Q: The target is a histidine kinase from Bacillaceae, possibly just one domain of it: MANIDQIREWKQTVYPVLASKVEEFHLIGYDTATIEEVWECLIAKLERKKEVYKLHQLVAAIFNLSVNEYMNWLTISAYTGPNSLESNILLGSEEEK

The starting nanobody, numbered sequentially along the chain, is: EVQLVESGGGLVQAGGSLRLSCAASGFSIINSVPYWYRQAPGKEREWVAAINDEINTRYADSVKGRFTISRDNSKNTVYLQMNSLKPEDTAVYYCNVAVIVSDERLDDYWGQGTQVTVSS

Modelled complex:
């Protein structure tokens, strides 16, 4: 069983499966997907579940990651940058008043 | 000895069919994720299909509806059924298997490939 910090160390261990997932996304039309973004999307998903994992569960999670989940993650991540949704929500509320 | 051996390639007319096999020895494919890749001359290797041990399948858009990946765990073998073949499917096809060998280790095995040639 592994917590999230230990799972981050498994990136190289599961790299072949990660690479295959990225190739899948490229060949269904999302050719800008990167290993780093897919990995961070997966890590964020697992972190929110607050579970411990075995290696085979991590492999299954990578295989089962959908392009919809990845695209939703990209959208949320874009909103957490300098002009993030969190920033805009705070500023927009104040400015609208 | 760990080995993946692809077979079933050959020359076929456009519109035809082939079935590729990938026989594994020296390990069991039960705790694994099998893949098919292909590489045309002068191009990068391209992902084609994947199947997990729960029999969920994924395909590249260029082959979806024409190719079917499957597995037979009792024969320790992965298959690719290729229908409605097109000249652009011409490539060396490689079997790749990611195998969980322990709680902390995943091994990545590749076959040597089998040639598929589709003539117009």
């Amino acid at each position: 069983m592994a917590n999230i910090d230990q799972i981050r160390e498994w990136k190289q261990t599961v790299y072949p499966v990660l690479a295959s997932k990225v190739e899948e996304f490229h060949l269904i039309g999302y050719d800008t997907a990167t290993i780093e973004e897919v990995w961070e999307c997966l890590i964020a998903k697992l972190e929110r579940k607050k579970e411990v994992y075995k290696l085979h569960q991590l492999v299954a999670a990578i295989f089962n990651l959908s392009v919809n989940e990845y695209m939703n993650w990209l959208t949320i991540s874009a909103y957490t940058g300098p002009n993030s949704l969190e920033s805009n929500i705070l500023l927009g509320s104040e400015e609208e008043k | 000895e760990v080995q993946l051996v692809e077979s079933g390639g050959g020359l076929v007319q456009a519109g035809g069919s082939l079935r590729l096999s990938c026989a594994a020895s020296g390990f069991s494919i039960i705790n694994s994720v099998p893949y098919w890749y292909r590489q045309a001359p002068g191009k990068e290797r391209e992902w084609v299909a994947a199947i997990n041990d729960e029999i969920n399948t994924r395909y590249a858009d260029s082959v979806k509806g024409r190719f079917t990946i499957s597995r037979d765990n009792s024969k320790n073998t992965v298959y690719l059924q290729m229908n409605s073949l097109k000249p652009e499917d011409t490539a060396v096809y490689y079997c790749n298997v990611a195998v969980i060998v322990s709680d902390e280790r995943l091994d990545d095995y590749w076959g040597q490939g089998t040639q598929v040639t589709v003539s117009s």

A: All structures and effects on binding here are computational calls, based on how a model judges the interface, and none is measured.

Q: I only have budget for variants that improve binding. Does R58I qualify?

A: It doesn't; predicted binding falls sharply. R58, in the binder's CDR2, lies against the target's E24 and F63 and forms a salt bridge with E24, despite the target's positive K21 nearby. Isoleucine leaves no reliable pose, suggesting that the bridge outweighs the repulsion.

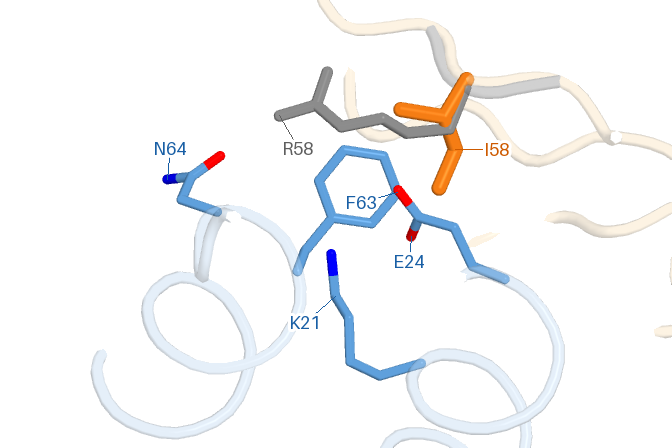
R58I is overlaid on the parent's pose, with the old side chain gray, the new one orange and target K21, E24, F63 and N64 blue. Dashes in these pictures mark polar contacts in a single prediction; the text counts only contacts that most of the models share.

Q: Is I51D+A98Y+L106G tolerated without loss of affinity?

A: No, predicted affinity drops steeply, and the binder cannot be placed with confidence. I51 in CDR2 and A98 in CDR3 only graze the target, while L106 in CDR3 rests on its P16. The added charge, added bulk or lost leucine could each be responsible.

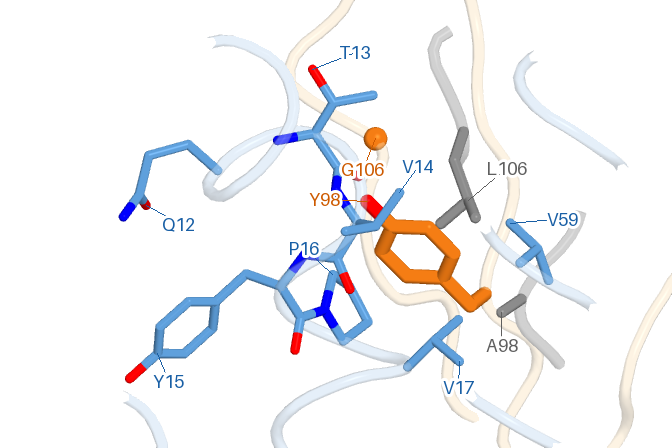
A98Y and L106G are overlaid on the parent's pose near target T13, P16 and V17.

Q: So if I introduce A98S+I100N+D103V, does binding go down?

A: Yes, heavily, in the prediction. Of these CDR3 residues, I100 has the most contact, nestling against the target's L55, H56 and V59. Polar asparagine may suit that largely greasy patch poorly, though the mutations cannot be separated.

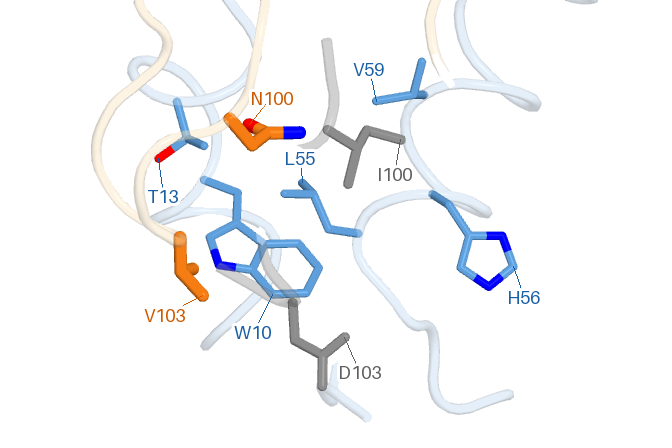
I100N and D103V are overlaid on the parent's pose near target W10, L55, H56 and V59.

Q: Does N52M make the cut as an improvement?

A: It does; predicted binding goes up. Asparagine at this CDR2 position touches the target's F63, while methionine also reaches V59 and A60, plausibly because a flexible, nonpolar chain fits that hydrophobic surface. The binder's N56 also gains contact with F63 and a hydrogen bond to target N64. This becomes the parent sequence.

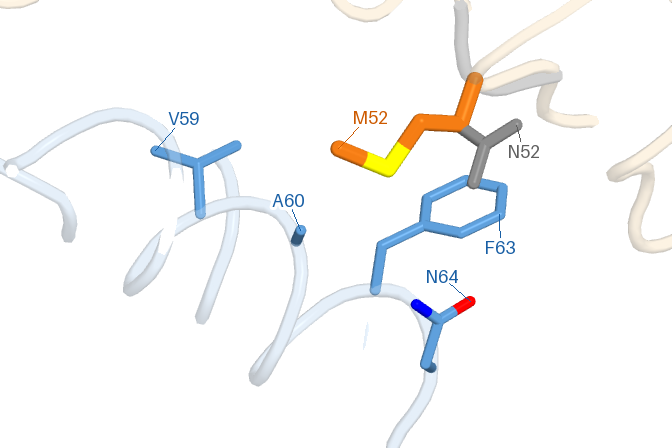
N52M is shown with target V59, A60, F63 and N64.

Q: Does affinity survive E104Y+R105K+D108E?

A: No, the predicted loss is large. In CDR3, E104 and R105 only brush the target's T13 and L55, and D108 sits on its P16. The variant has no dependable pose, and those contacts don't explain why.

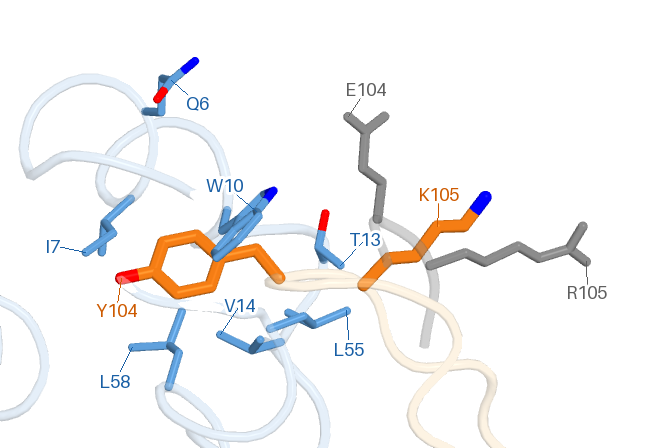
E104Y and R105K are overlaid on the parent's pose near target W10, T13 and L55.

Q: If I introduce Y35M+S102I+D108L, does binding drop?

A: Yes, it is predicted to drop a long way. Y35 in CDR1 leans on the target's S20, S102 in CDR3 skims its L55, and D108 meets its P16. All become nonpolar chains, yet no convincing complex results.

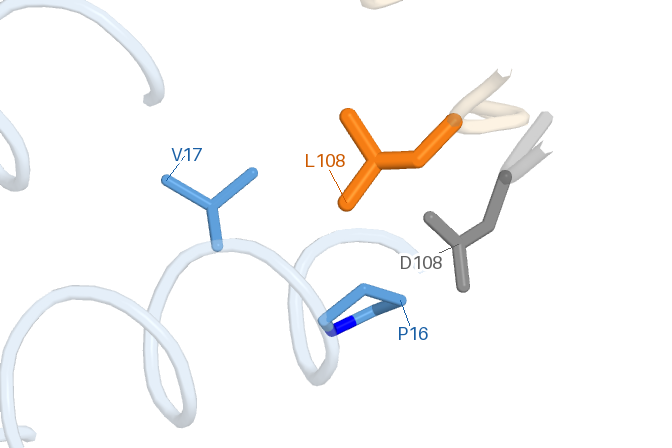
D108L is shown with target P16 and V17.

Q: Is A98F worth my budget?

A: No, predicted binding goes down. Alanine scarcely reaches the target's V17, whereas phenylalanine presses on P16, V17 and S20, and the binder's Y35 picks up target F63. But the binder's L106 loses its hold on P16, so the two large side chains may compete for space.

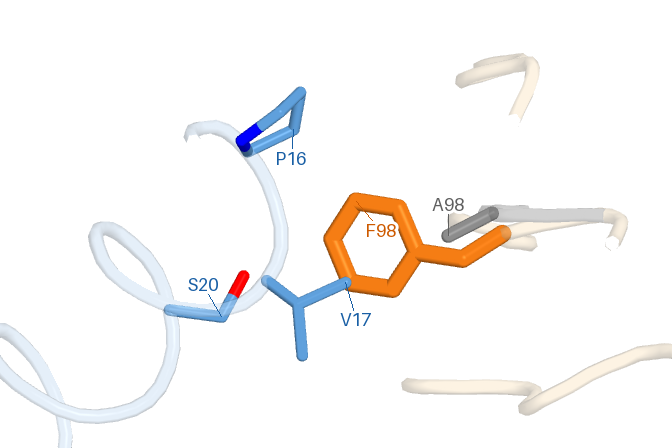
A98F is shown with target P16, V17 and S20.

Q: Is Y35P+I51V+E104Q tolerated?

A: No, computed affinity is far lower, with no settled pose. I51 and E104 have only marginal contacts. Proline removes the ring lying on the target's S20 and could distort the binder's strand, making it a suspect, though unproven.

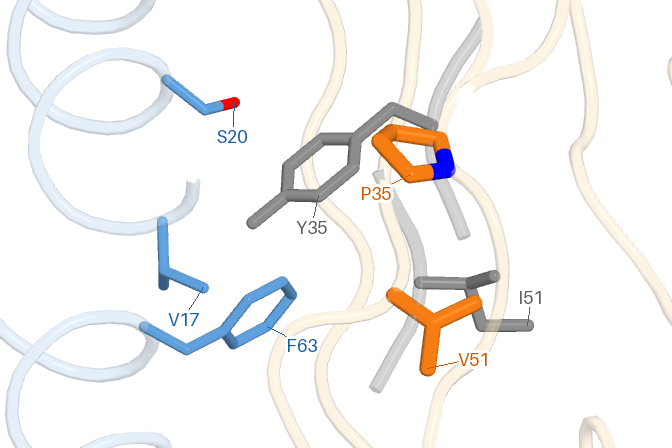
Y35P and I51V are overlaid on the parent's pose near target V17, S20 and F63.

Q: So if I introduce L106S, does binding go down?

A: Yes, predicted binding plunges. Leucine covers the target's T13 and P16, and with serine the model finds no trustworthy pose. This parent sequence apparently needs that nonpolar bulk.

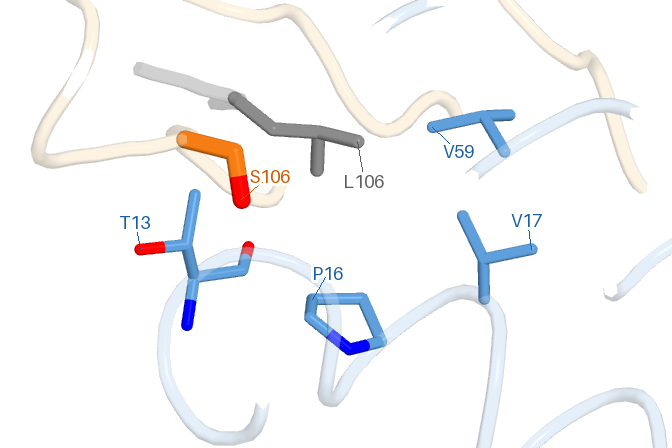
L106S is overlaid on the parent's pose near target T13, P16 and V17.

Q: Does Y35N+S102F+R105Y qualify as an improvement?

A: It doesn't; it is predicted to bind much worse. The ring against the target's S20 goes, and rings appear at CDR3 positions that hardly meet its L55. The resulting pose is too uncertain to assign blame.

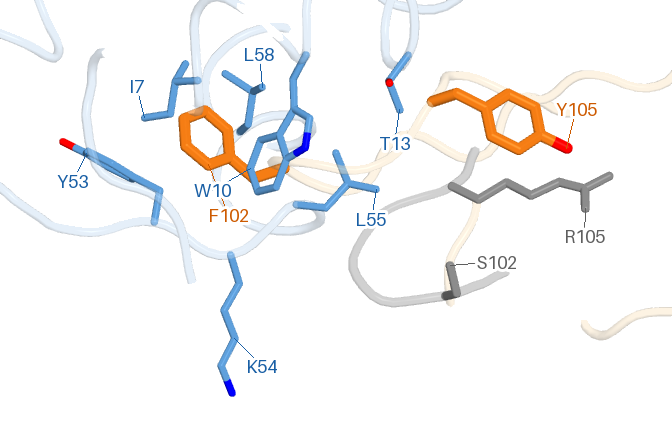
S102F and R105Y are overlaid on the parent's pose near target T13, K54 and L55.

Q: Can I make N56A+I100T+D108I without losing affinity?

A: No, a large loss is predicted, with no clear placement. Alanine cannot keep N56's hydrogen bond to the target's N64, threonine offers its H56 and V59 less nonpolar surface, and the residue on its P16 changes too. Any could matter.

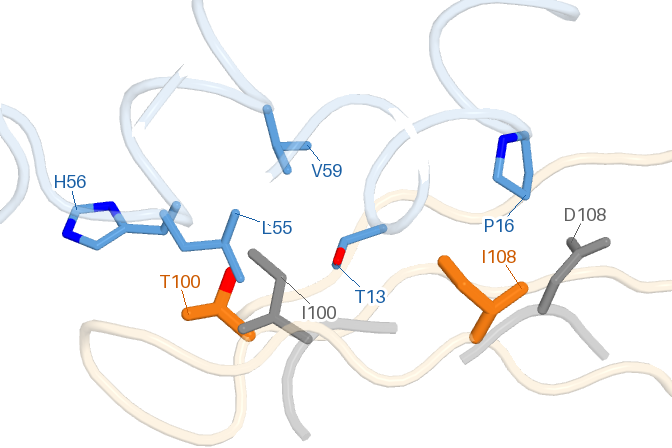
I100T and D108I are shown with target P16, H56 and V59.

Q: Does binding fall with M52N+R105P+D108H?

A: Yes, drastically, according to the model. M52N gives up the methionine spanning the target's V59, A60 and F63. The starting design docks with asparagine there, however, so the CDR3 mutations probably contribute to this variant's lack of a firm pose.

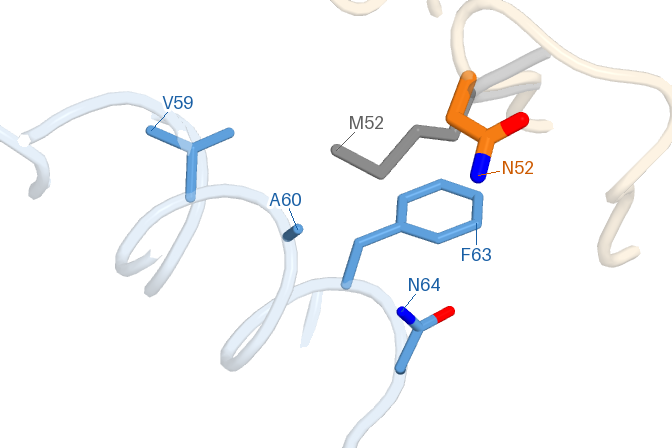
M52N is overlaid on the parent's pose near target V59, A60 and F63.

Q: Should I spend budget on Y35T+S102F+D108H?

A: No, expected binding is far weaker. The side chains facing the target's S20, L55 and P16 change together, and no credible pose emerges. Threonine may be too short to replace tyrosine, but that isn't isolated.

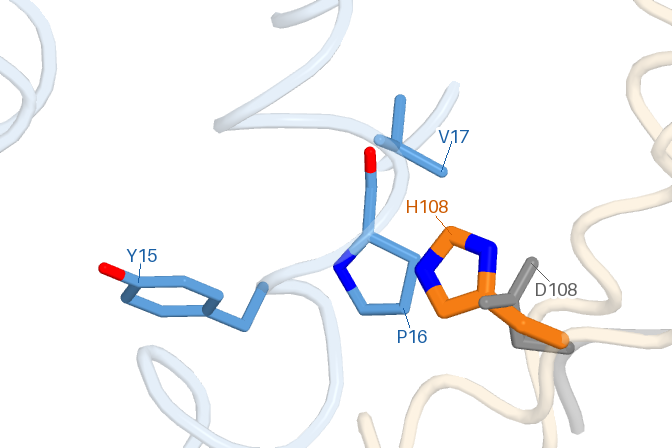
D108H is overlaid on the parent's pose near target Y15, P16 and V17.

Q: Is affinity preserved with S102G+R105E+L106T?

A: No, predicted affinity falls steeply, and the placement is unreliable. Threonine strips leucine's cover from the target's T13 and P16, echoing L106S, though a looser loop or reversed charge could also hurt.

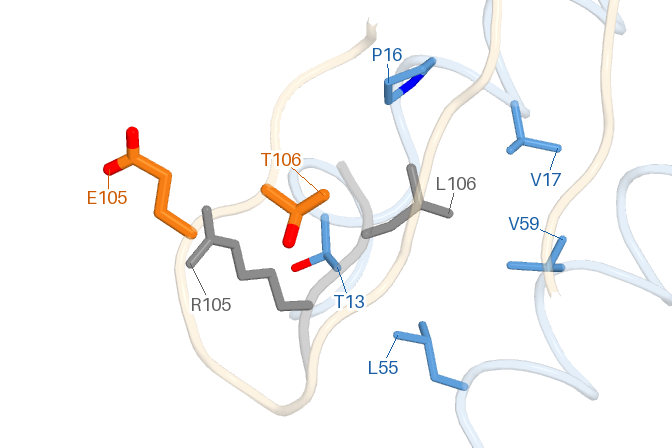
R105E and L106T are overlaid on the parent's pose near target T13, P16 and L55.

Q: If I introduce Y35V+S102K+R105H, does binding go down?

A: Yes, the predicted drop is large. S102 and R105 are peripheral, so losing tyrosine against the target's S20 is a plausible cause, but there is no dependable pose to confirm it.

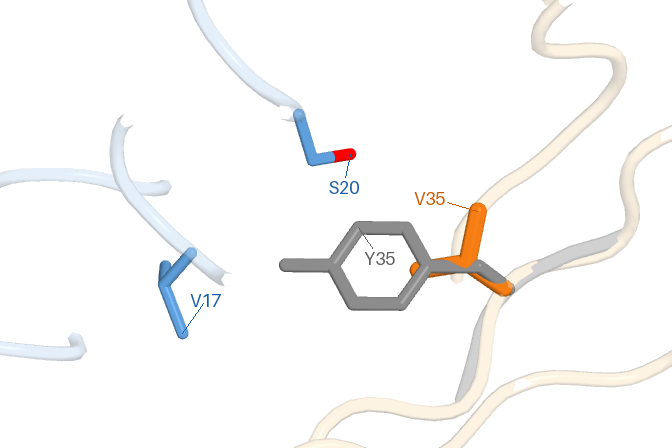
Y35V is overlaid on the parent's pose near target V17 and S20.

Q: Does A98F+L106S+D108N earn a place in my budget?

A: It does; predicted binding rises. F98 now lies across the target's V14, P16, V17 and V59. S106 trades leucine's packing for a hydrogen bond to the backbone of target T13, N108 stays on P16, and the binder's D103 gains a salt bridge to target K54.

A98F and L106S each hurt alone, so serine may make room for a ring that takes over leucine's nonpolar role. D108N's share is unknown. This becomes the parent sequence.

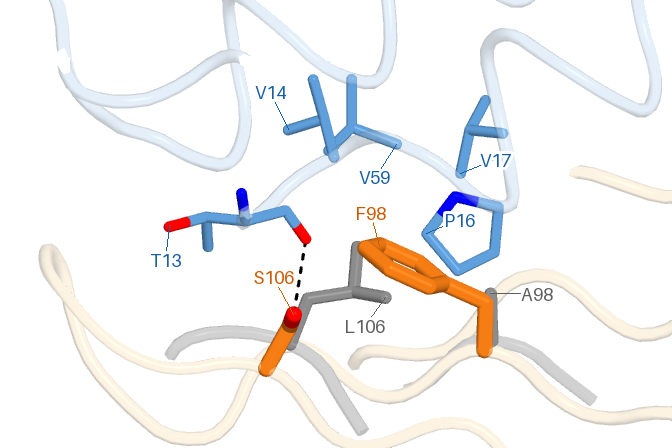
A98F and L106S are shown with target T13, V14, P16, V17 and V59.

Q: Is N31Q+R58Q+F98M tolerated?

A: No, modelled affinity is much reduced, with no stable placement. N31 in CDR1 has no consistent contact. The likelier causes are losing R58's salt bridge to the target's E24 and F98's ring on the patch around its V17.

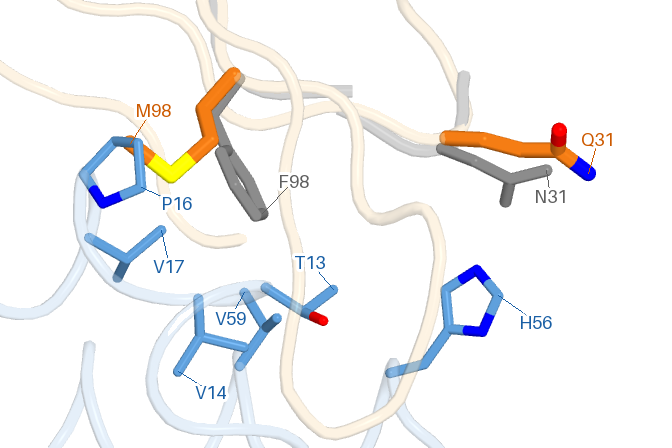
N31Q and F98M are overlaid on the parent's pose near target V14, P16, V17 and V59.

Q: So if I introduce N31S+V33G+S102V, does binding drop?

A: Yes, sharply, by prediction. N31 and S102 make little contact, but V33 in CDR1 sits against the target's F63. Glycine may leave a gap there, although the pose is too doubtful to tell.

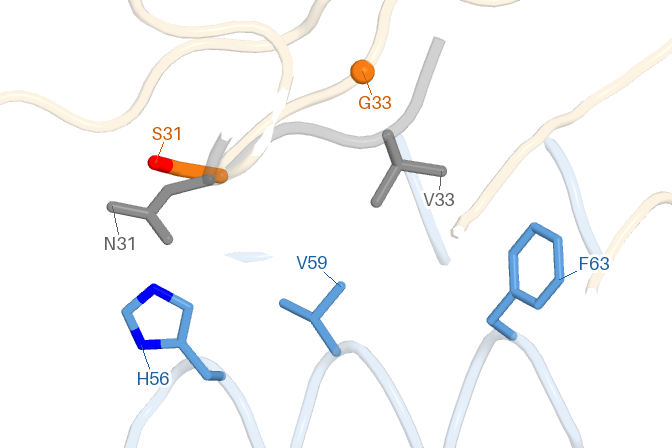
N31S and V33G are overlaid on the parent's pose near target H56, V59 and F63.

Q: Does P34A+T57W+D103E qualify as an improvement?

A: It qualifies; predicted binding goes up. Position 34 in CDR1 stays off the target, and W57 in CDR2 just grazes its F63, where threonine had no steady contact. Position 103 swaps the salt bridge with target K54 for hydrogen bonds, from its own backbone to target W10 and to the backbone of target L55.

The binder's framework W47 gains a hydrogen bond to target S20, while M52 loses target V59 and N56 loses its bond to target N64. Glutamate's extra reach may help seat CDR3, but no single mutation can be credited. This becomes the parent sequence.

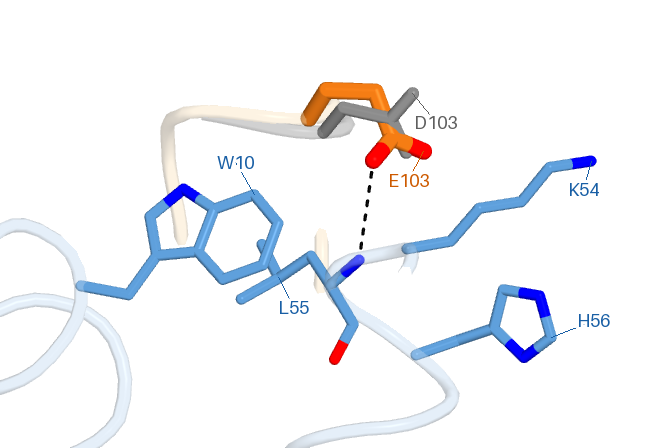
D103E is shown with target W10, K54, L55 and H56.

Q: Which design is best overall?

A: That last one, P34A+N52M+T57W+A98F+D103E+L106S+D108N relative to the start. It has a confidently modelled interface and far better predicted binding.

Its sequence is: EVQLVESGGGLVQAGGSLRLSCAASGFSIINSVAYWYRQAPGKEREWVAAIMDEINWRYADSVKGRFTISRDNSKNTVYLQMNSLKPEDTAVYYCNVFVIVSEERSDNYWGQGTQVTVSS

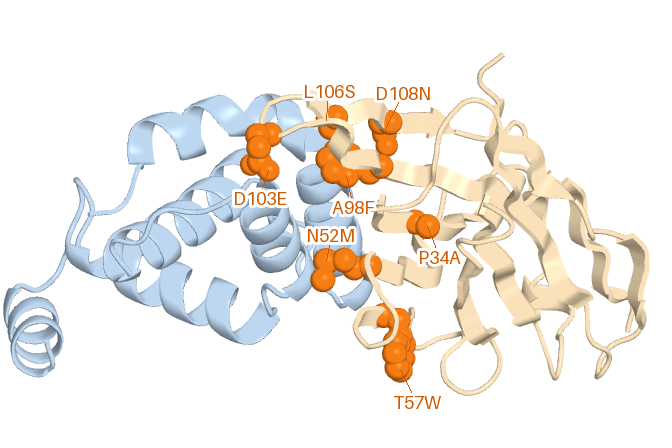
The final complex has the target in pale blue, the binder in pale orange and side chains that differ from the start as orange spheres.

Q: What does this target want from a binder?

A: The predictions favor nonpolar cover on two largely helical patches. The target's F63 is surrounded by the binder's V33, A50, M52, N56 and R58, with methionine preferred over asparagine at 52. The target's V14, P16, V17, L55, H56 and V59 take an aromatic ring at binder position 98 and isoleucine at 100, with the ring favored only alongside S106 and N108.

Polar partners complete the interface. The binder's R58 and R45 pair with target E24 and E23, its Y37 and W47 hydrogen-bond to target S20 beside Y35, and its E103 and S106 bond to the target's backbone.

The predictions argue against removing R58's charge, crowding F98 against L106, or shrinking L106 with nothing to fill the space. Replacing V33, Y35 or I100 also looks risky, though that evidence comes only from combined mutations.